User: The target is photosystem II extrinsic protein U, chloroplastic, from Cyanidium caldarium.

Target sequence: RIDYEGIGYLGGGDKIDVNNANVRAYRKFPGLYPTAAKKIVQGGPYGTPDDILKNPELSERDKEVIKKYMDRFVALPPTPEYFTDRVNNGIYK

Starting minibinder sequence: SVTDDDALDLVDMAVSAAEALERGDRSAFETLDDYADSMEQVLAGGGLSDRVRRRMERVLRRARRALRAAQ

Advisor: All structures and outcomes here are a model's predictions, plausible but unverified by measurement.

User: As a first step, how does changing the binder's Ser16 to Asp affect binding?

Advisor: Predicted binding is essentially unaltered, so the starting design stays. Neither side chain at this first-helix position makes a lasting contact with the target.

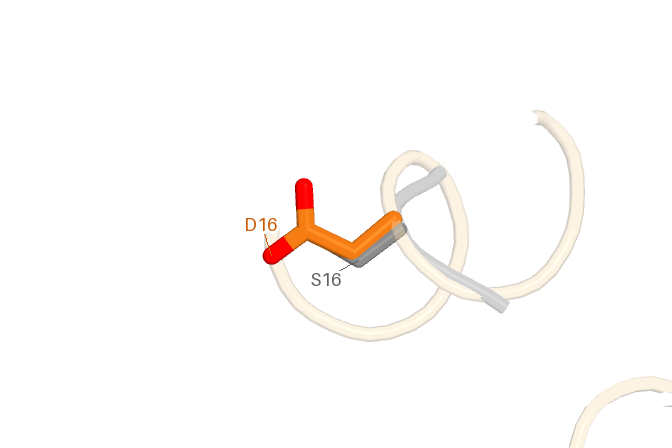
Ser16 to Asp, with the old side chain gray and the new one orange; target residues, blue in close-ups, are too distant to appear. The close-ups each come from a single predicted structure, whose polar contacts are dashed; the text counts only contacts that most of the models share.

User: Is the binder worse after Asp9 to Trp and Ser38 to Tyr?

Advisor: Yes, it is predicted to bind far worse. Asp9 forms a salt bridge with target Arg27 and a hydrogen bond with target Tyr33, while Ser38, on the second helix, grazes target Gly31 and Tyr33. With both aromatics, the binder cannot be placed reliably. Lost charge or added bulk could be responsible.

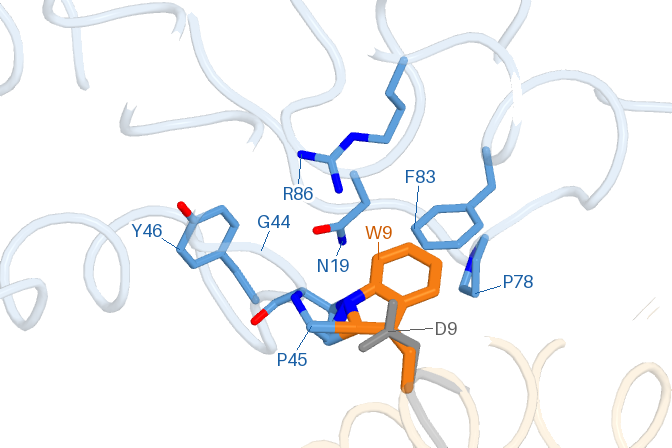
Asp9 to Trp near target Tyr46, Phe83 and Arg86, with the old binder overlaid on the new pose.

User: Would I regret ordering Tyr35 to Glu?

Advisor: Probably; predicted binding gets much worse. Tyr35, on the second helix, rests against target Pro30, and the Glu variant has no dependable pose. Aromatic rings stack well on proline, which a carboxylate is unlikely to imitate.

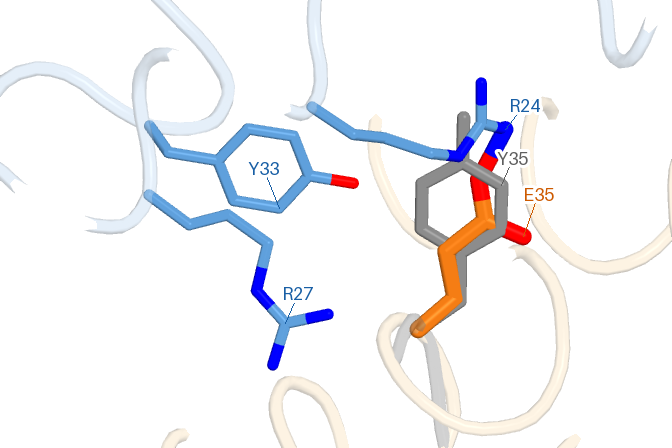
Tyr35 to Glu near target Arg24, Arg27 and Tyr33, with the old binder overlaid on the new pose.

User: Does Asp34 to Tyr reduce binding?

Advisor: Yes, modelled binding falls sharply. Asp34, on the second helix, touches target Pro30 and forms salt bridges with target Arg61 and Lys68. No convincing complex emerges with Tyr, plausibly because a neutral ring cannot replace those charge pairs.

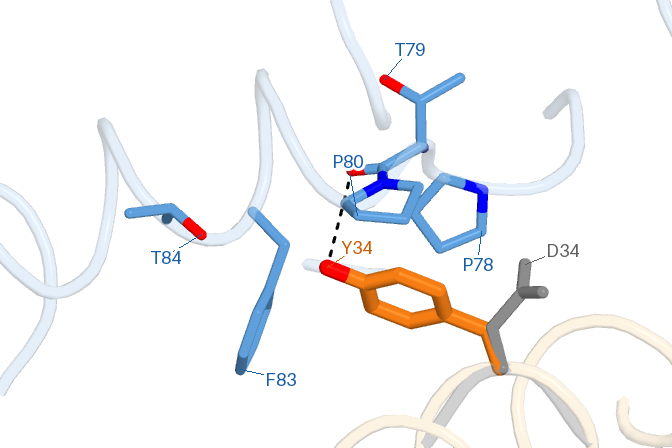
Asp34 to Tyr near target Pro78, Pro80 and Phe83, with the old binder overlaid on the new pose.

User: Does the variant with Asp5 to Gln and Gln41 to Glu lose affinity?

Advisor: Yes, much of its predicted affinity is lost. Gln41, on the second helix, lies against target Thr35 and Arg61 and hydrogen-bonds to target Asp62. Glu pairs with that arginine but brings like charge close to the aspartate. Gln5, on the first helix, reaches target Ile91 where Asp had no steady partner, and binder Asp9 loses target Tyr33. This step cannot separate the two substitutions.

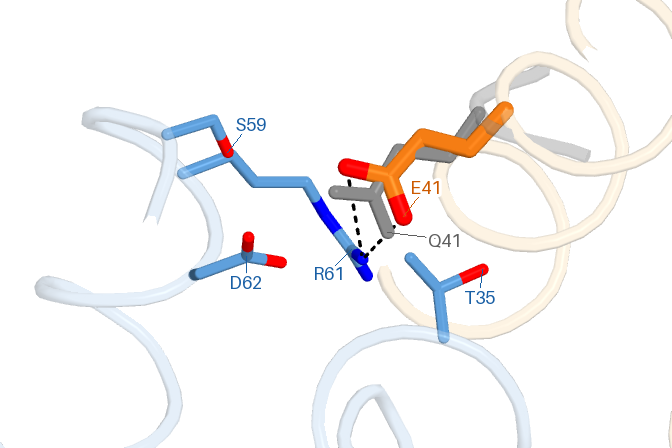
Gln41 to Glu beside target Thr35, Arg61 and Asp62.

User: Characterise the effect of Gln41 to Glu alone.

Advisor: Probably unfavourable: predicted binding seems to suffer. Glu keeps the contact with target Thr35 and gains a salt bridge to target Arg61, but loses the hydrogen bond to target Asp62. Repulsion between the two acids may outweigh the gain.

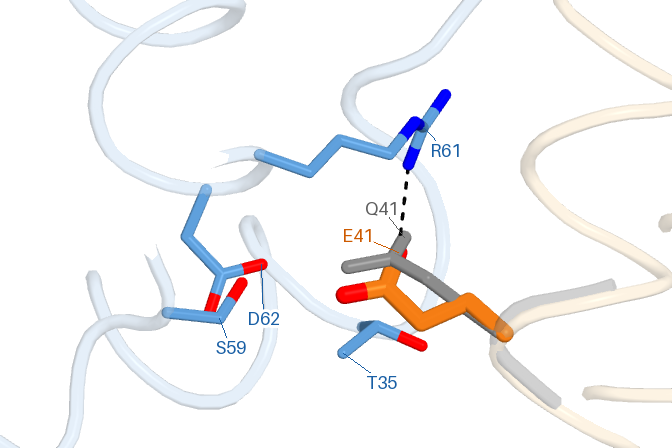
Gln41 to Glu among target Thr35, Ser59, Arg61 and Asp62.

User: Is the binder worse after Ser38 to Thr than the best design so far?

Advisor: Yes, it is expected to bind worse. Ser only brushes target Gly31 and Tyr33, whereas Thr hydrogen-bonds to target Arg61, and binder Asp6 gains a hydrogen bond to target Asn89. These added contacts do not explain the decline.

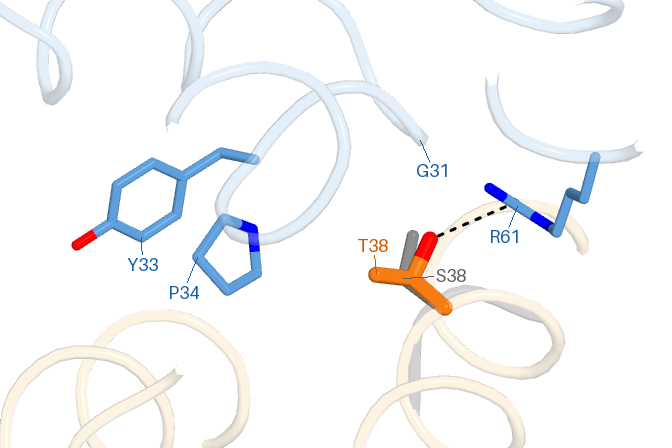
Ser38 to Thr beside target Gly31, Tyr33, Pro34 and Arg61.

User: Is Gln41 to Arg something I'd regret ordering?

Advisor: Probably; computed binding gets far worse. Gln's hydrogen bond to target Asp62 gives way to an uncertain pose. Arg could in principle pair with that acid, but it may be too long, or be repelled by target Arg61.

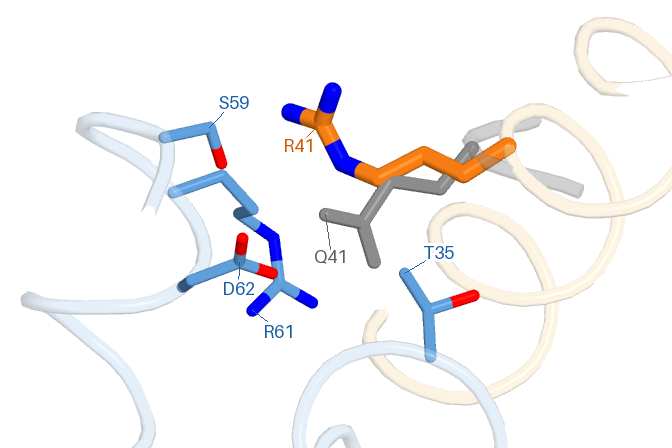
Gln41 to Arg beside target Thr35, Arg61 and Asp62.

User: Does Ser1 to Gln reduce binding?

Advisor: No, predicted binding holds, though the substitution is not kept. At the binder's N-terminal loop, a glancing contact with target Lys38 becomes a backbone hydrogen bond, while binder Asp9 loses its hold on target Tyr33. The changes may cancel.

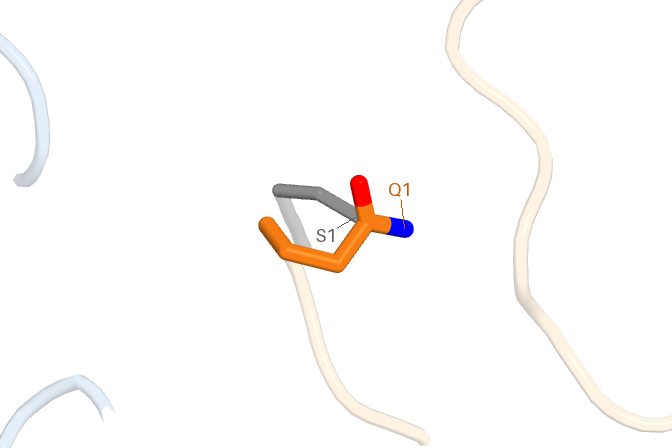
Ser1 to Gln, with no target residue near enough to draw.

User: Does combining Asp37 to Tyr with Ser38 to Trp cost affinity?

Advisor: Yes, the predicted loss is large. Asp37, on the second helix, forms a salt bridge with target Arg61, and the variant finds no reliable pose. Every larger residue tried at binder position 38 accompanies a loss, suggesting limited room, but neither substitution is isolated here.

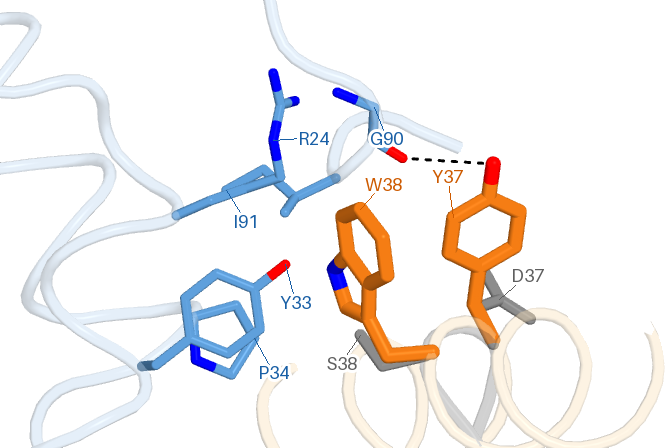
Ser38 to Trp and Asp37 to Tyr near target Arg24, Tyr33 and Pro34, with the old binder overlaid on the new pose.

User: Characterise the effect of Asp6 to Glu.

Advisor: Favourable: predicted binding improves, making this the best design so far. On the first helix, Glu keeps the salt bridge to target Lys38 and the contact with target Pro34. It trades a hydrogen bond to target Tyr33 for packing against that ring and the lysine. Its extra methylene probably lets it lie along this surface while still pairing charges.

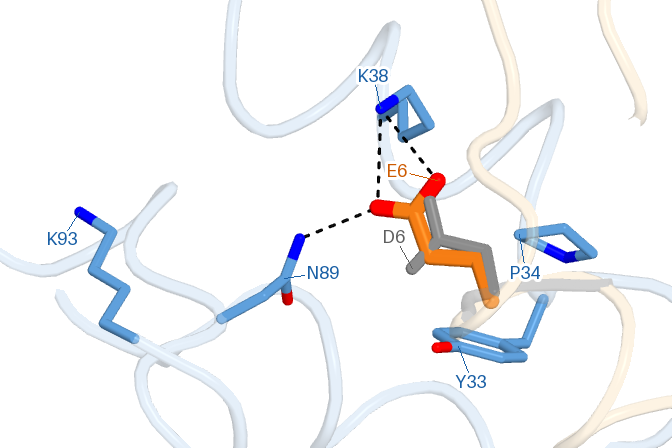
Asp6 to Glu beside target Tyr33, Pro34 and Lys38.

User: With Glu6 carried forward, is the binder worse after Asp9 to Glu?

Advisor: No, it is modelled to bind about the same, so Asp9 stays. In this design, Asp bridges to target Arg24 and Arg27. Glu pairs only with the former, also packing against it, and retains target Tyr33. Elsewhere, binder Asp5 gains target Ile91 and binder Glu6 slips off target Tyr33.

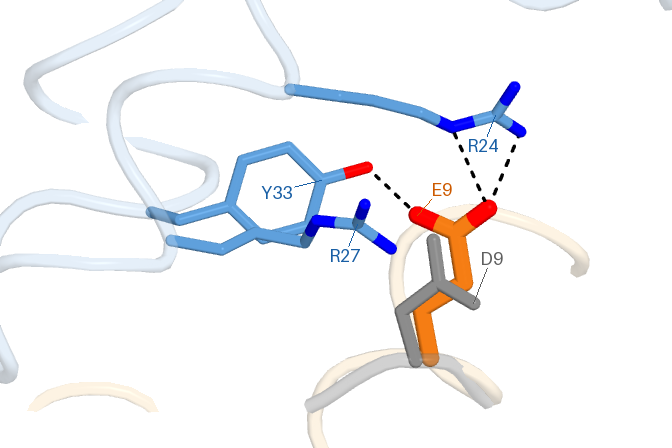
Asp9 to Glu beside target Arg24, Arg27 and Tyr33.

User: Would I regret ordering Asp9 to Glu together with Thr31 to Pro?

Advisor: No, predicted binding improves slightly, and both are carried forward. Glu9 here keeps the salt bridges to target Arg24 and Arg27. Pro31, on the second helix, rests on target Pro30 as Thr did, and binder Gln41 gains a hydrogen bond to target Ser59. Since Glu9 alone is neutral, the proline seems to help, by itself or in combination.

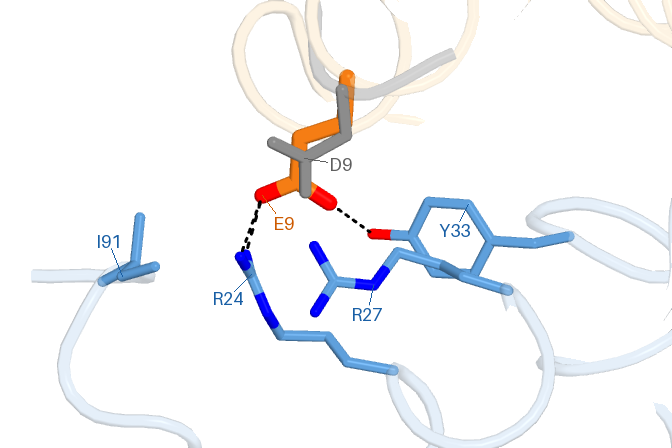
Asp9 to Glu among target Arg24, Arg27, Tyr33 and Ile91.

User: Does Asp37 to Tyr reduce binding when Ser38 is left alone?

Advisor: No, it slightly increases predicted binding and joins the best design so far. Tyr gives up the salt bridge to target Arg61 but still lies against it, and hydrogen-bonds to target Ser59 and Asp62. The binder shifts, shedding some contacts, while its Asp33 and Asp34 pair with that arginine, perhaps compensating for the lost charge.

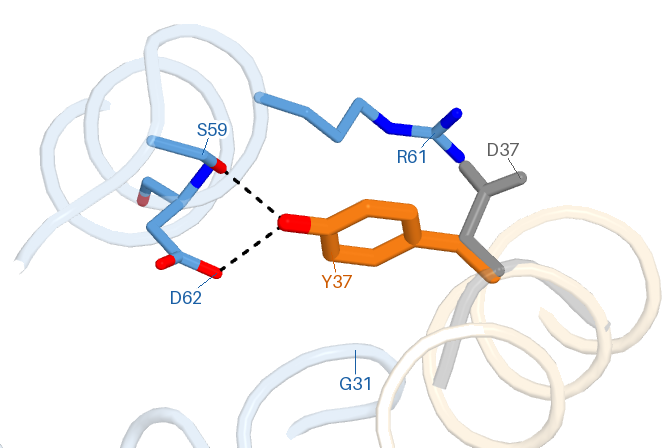
Asp37 to Tyr near target Ser59, Arg61 and Asp62, with the old binder overlaid on the new pose.

User: Does the Tyr37 to Leu variant lose affinity?

Advisor: No, computed affinity is preserved, though Tyr37 stays. Leu still leans on target Arg61, without Tyr's hydrogen bonds. The pose moves, and binder Glu9 gains packing against target Arg24 and Tyr33. Those hydrogen bonds therefore look replaceable.

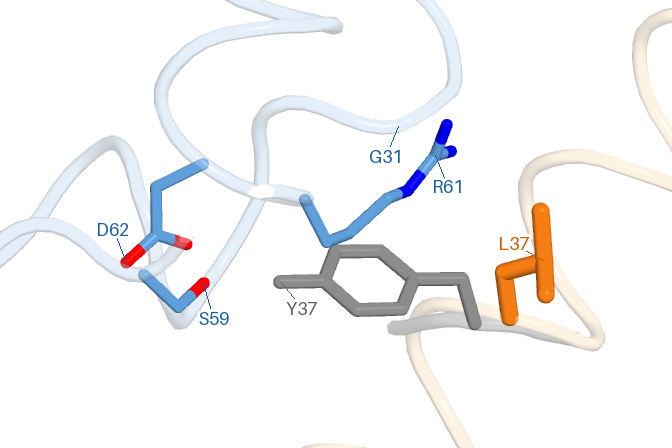
Tyr37 to Leu beside target Ser59, Arg61 and Asp62.

User: Characterise the effect of Val2 to Tyr.

Advisor: Unfavourable: predicted binding suffers. In the N-terminal loop, Tyr keeps Val's contacts with target Pro34 and Lys38 and adds target Thr35. However, the binder shifts, losing hydrogen bonds from its Tyr37 to target Asp62 and its Ser38 to the backbone of target Gly31. Accommodating the ring may unsettle the second helix.

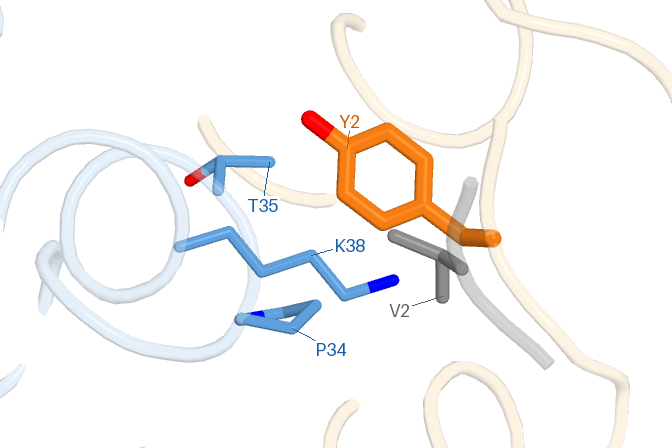
Val2 to Tyr beside target Pro34, Thr35 and Lys38.

User: Is the binder worse after Glu30 to Asn and Asp34 to Tyr than the best design so far?

Advisor: Yes, it is predicted to bind far worse. Both second-helix acids pair with target Lys68, and Asp34 also with target Arg61. Asn30 has no lasting partner, while Tyr34 settles around target Thr35, Asp62 and Val65 in a shifted pose that takes binder Val2 and Glu6 off target Pro34. The earlier Asp34 to Tyr step suggests that substitution could account for much of the loss.

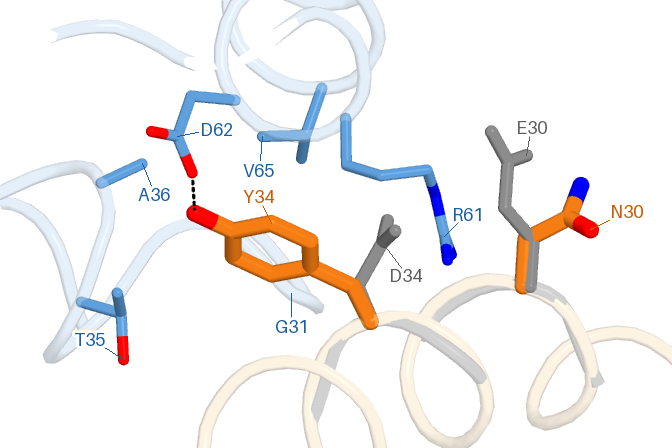
Asp34 to Tyr and Glu30 to Asn with target Thr35, Arg61, Asp62 and Val65, the old binder overlaid on the new pose.

User: Would I regret ordering Pro31 to Ile with Tyr37 to Glu?

Advisor: Probably; modelled binding gets worse. Ile31 keeps the contact with target Pro30. Glu37 exchanges Tyr's hydrogen bonds for a salt bridge to target Arg61, but sits near target Glu64, and binder Asp33 loses that arginine as the pose shifts. Repulsion may contribute, although neither substitution is tested alone.

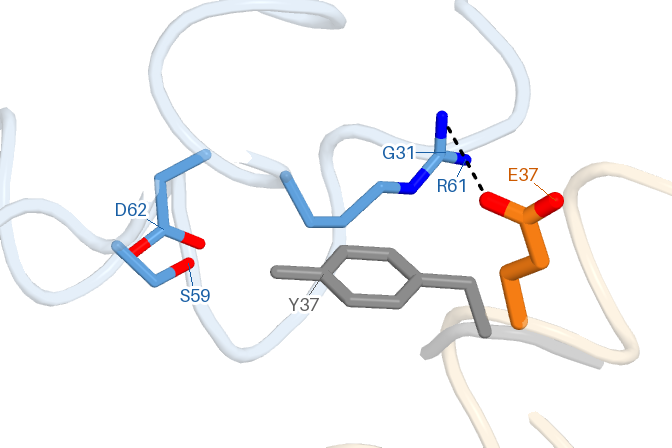
Tyr37 to Glu beside target Ser59, Arg61 and Asp62.

User: Does Gln41 to Tyr reduce binding?

Advisor: Yes, predicted binding drops steeply. Gln touches target Thr35 and hydrogen-bonds to target Asp62, whereas the Tyr variant has no trustworthy placement. The ring may be too bulky for a site that suits a slim, neutral amide.

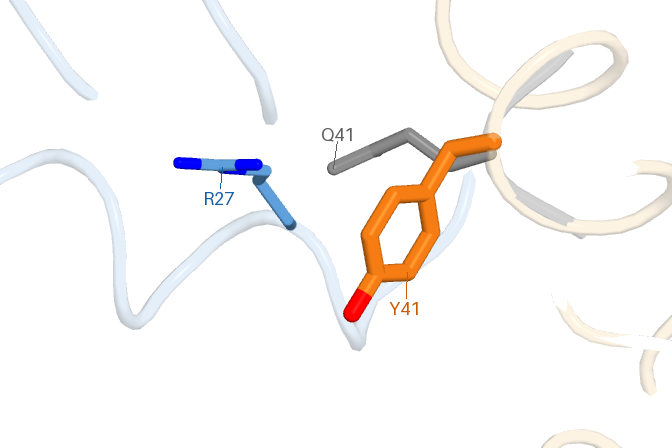
Gln41 to Tyr near target Arg27, with the old binder overlaid on the new pose.

User: Which design is best overall?

Advisor: It combines Asp6 to Glu, Asp9 to Glu, Thr31 to Pro and Asp37 to Tyr. It is predicted to bind far better than the start, with a confidently modelled interface.

Final sequence: SVTDDEALELVDMAVSAAEALERGDRSAFEPLDDYAYSMEQVLAGGGLSDRVRRRMERVLRRARRALRAAQ

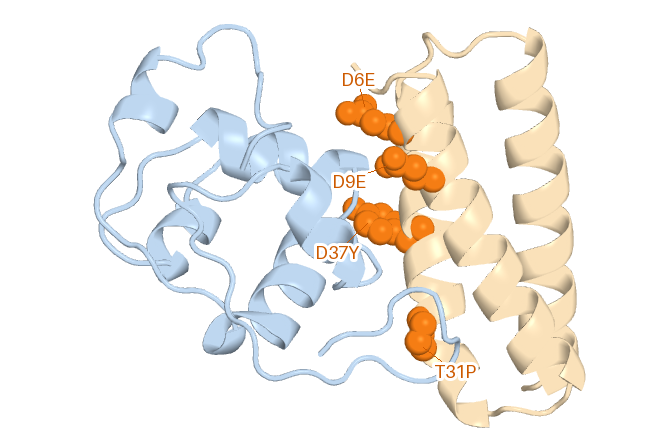
The final complex, with the target pale blue, the binder pale orange and side chains that differ from the start as orange spheres.

User: What does this target want from a binder?

Advisor: The predictions favour nonpolar packing on the target's stretch from Pro30 to Pro34, flanked by acids that meet its basic residues. On the binder's first helix, Glu is preferred over Asp at position 6, facing target Lys38, while either acid serves at position 9, by target Arg24 and Arg27. On the second helix, the predictions favour Asp34 for target Arg61 and Lys68, aromatic Tyr35 against target Pro30, and neutral Gln41 beside target Asp62. Binder Pro31 may add a little, and position 37 accepts Tyr or Leu against target Arg61. Binder Val2, Leu10 and Val42 cover target Pro34, though the last two are never varied.

The predictions argue against enlarging the binder's Ser38 or Val2, putting a ring at its position 34 or an acid at 35, and giving position 41 a charge or a ring. A new salt bridge also deserves caution when it brings a binder acid close to target Asp62 or Glu64.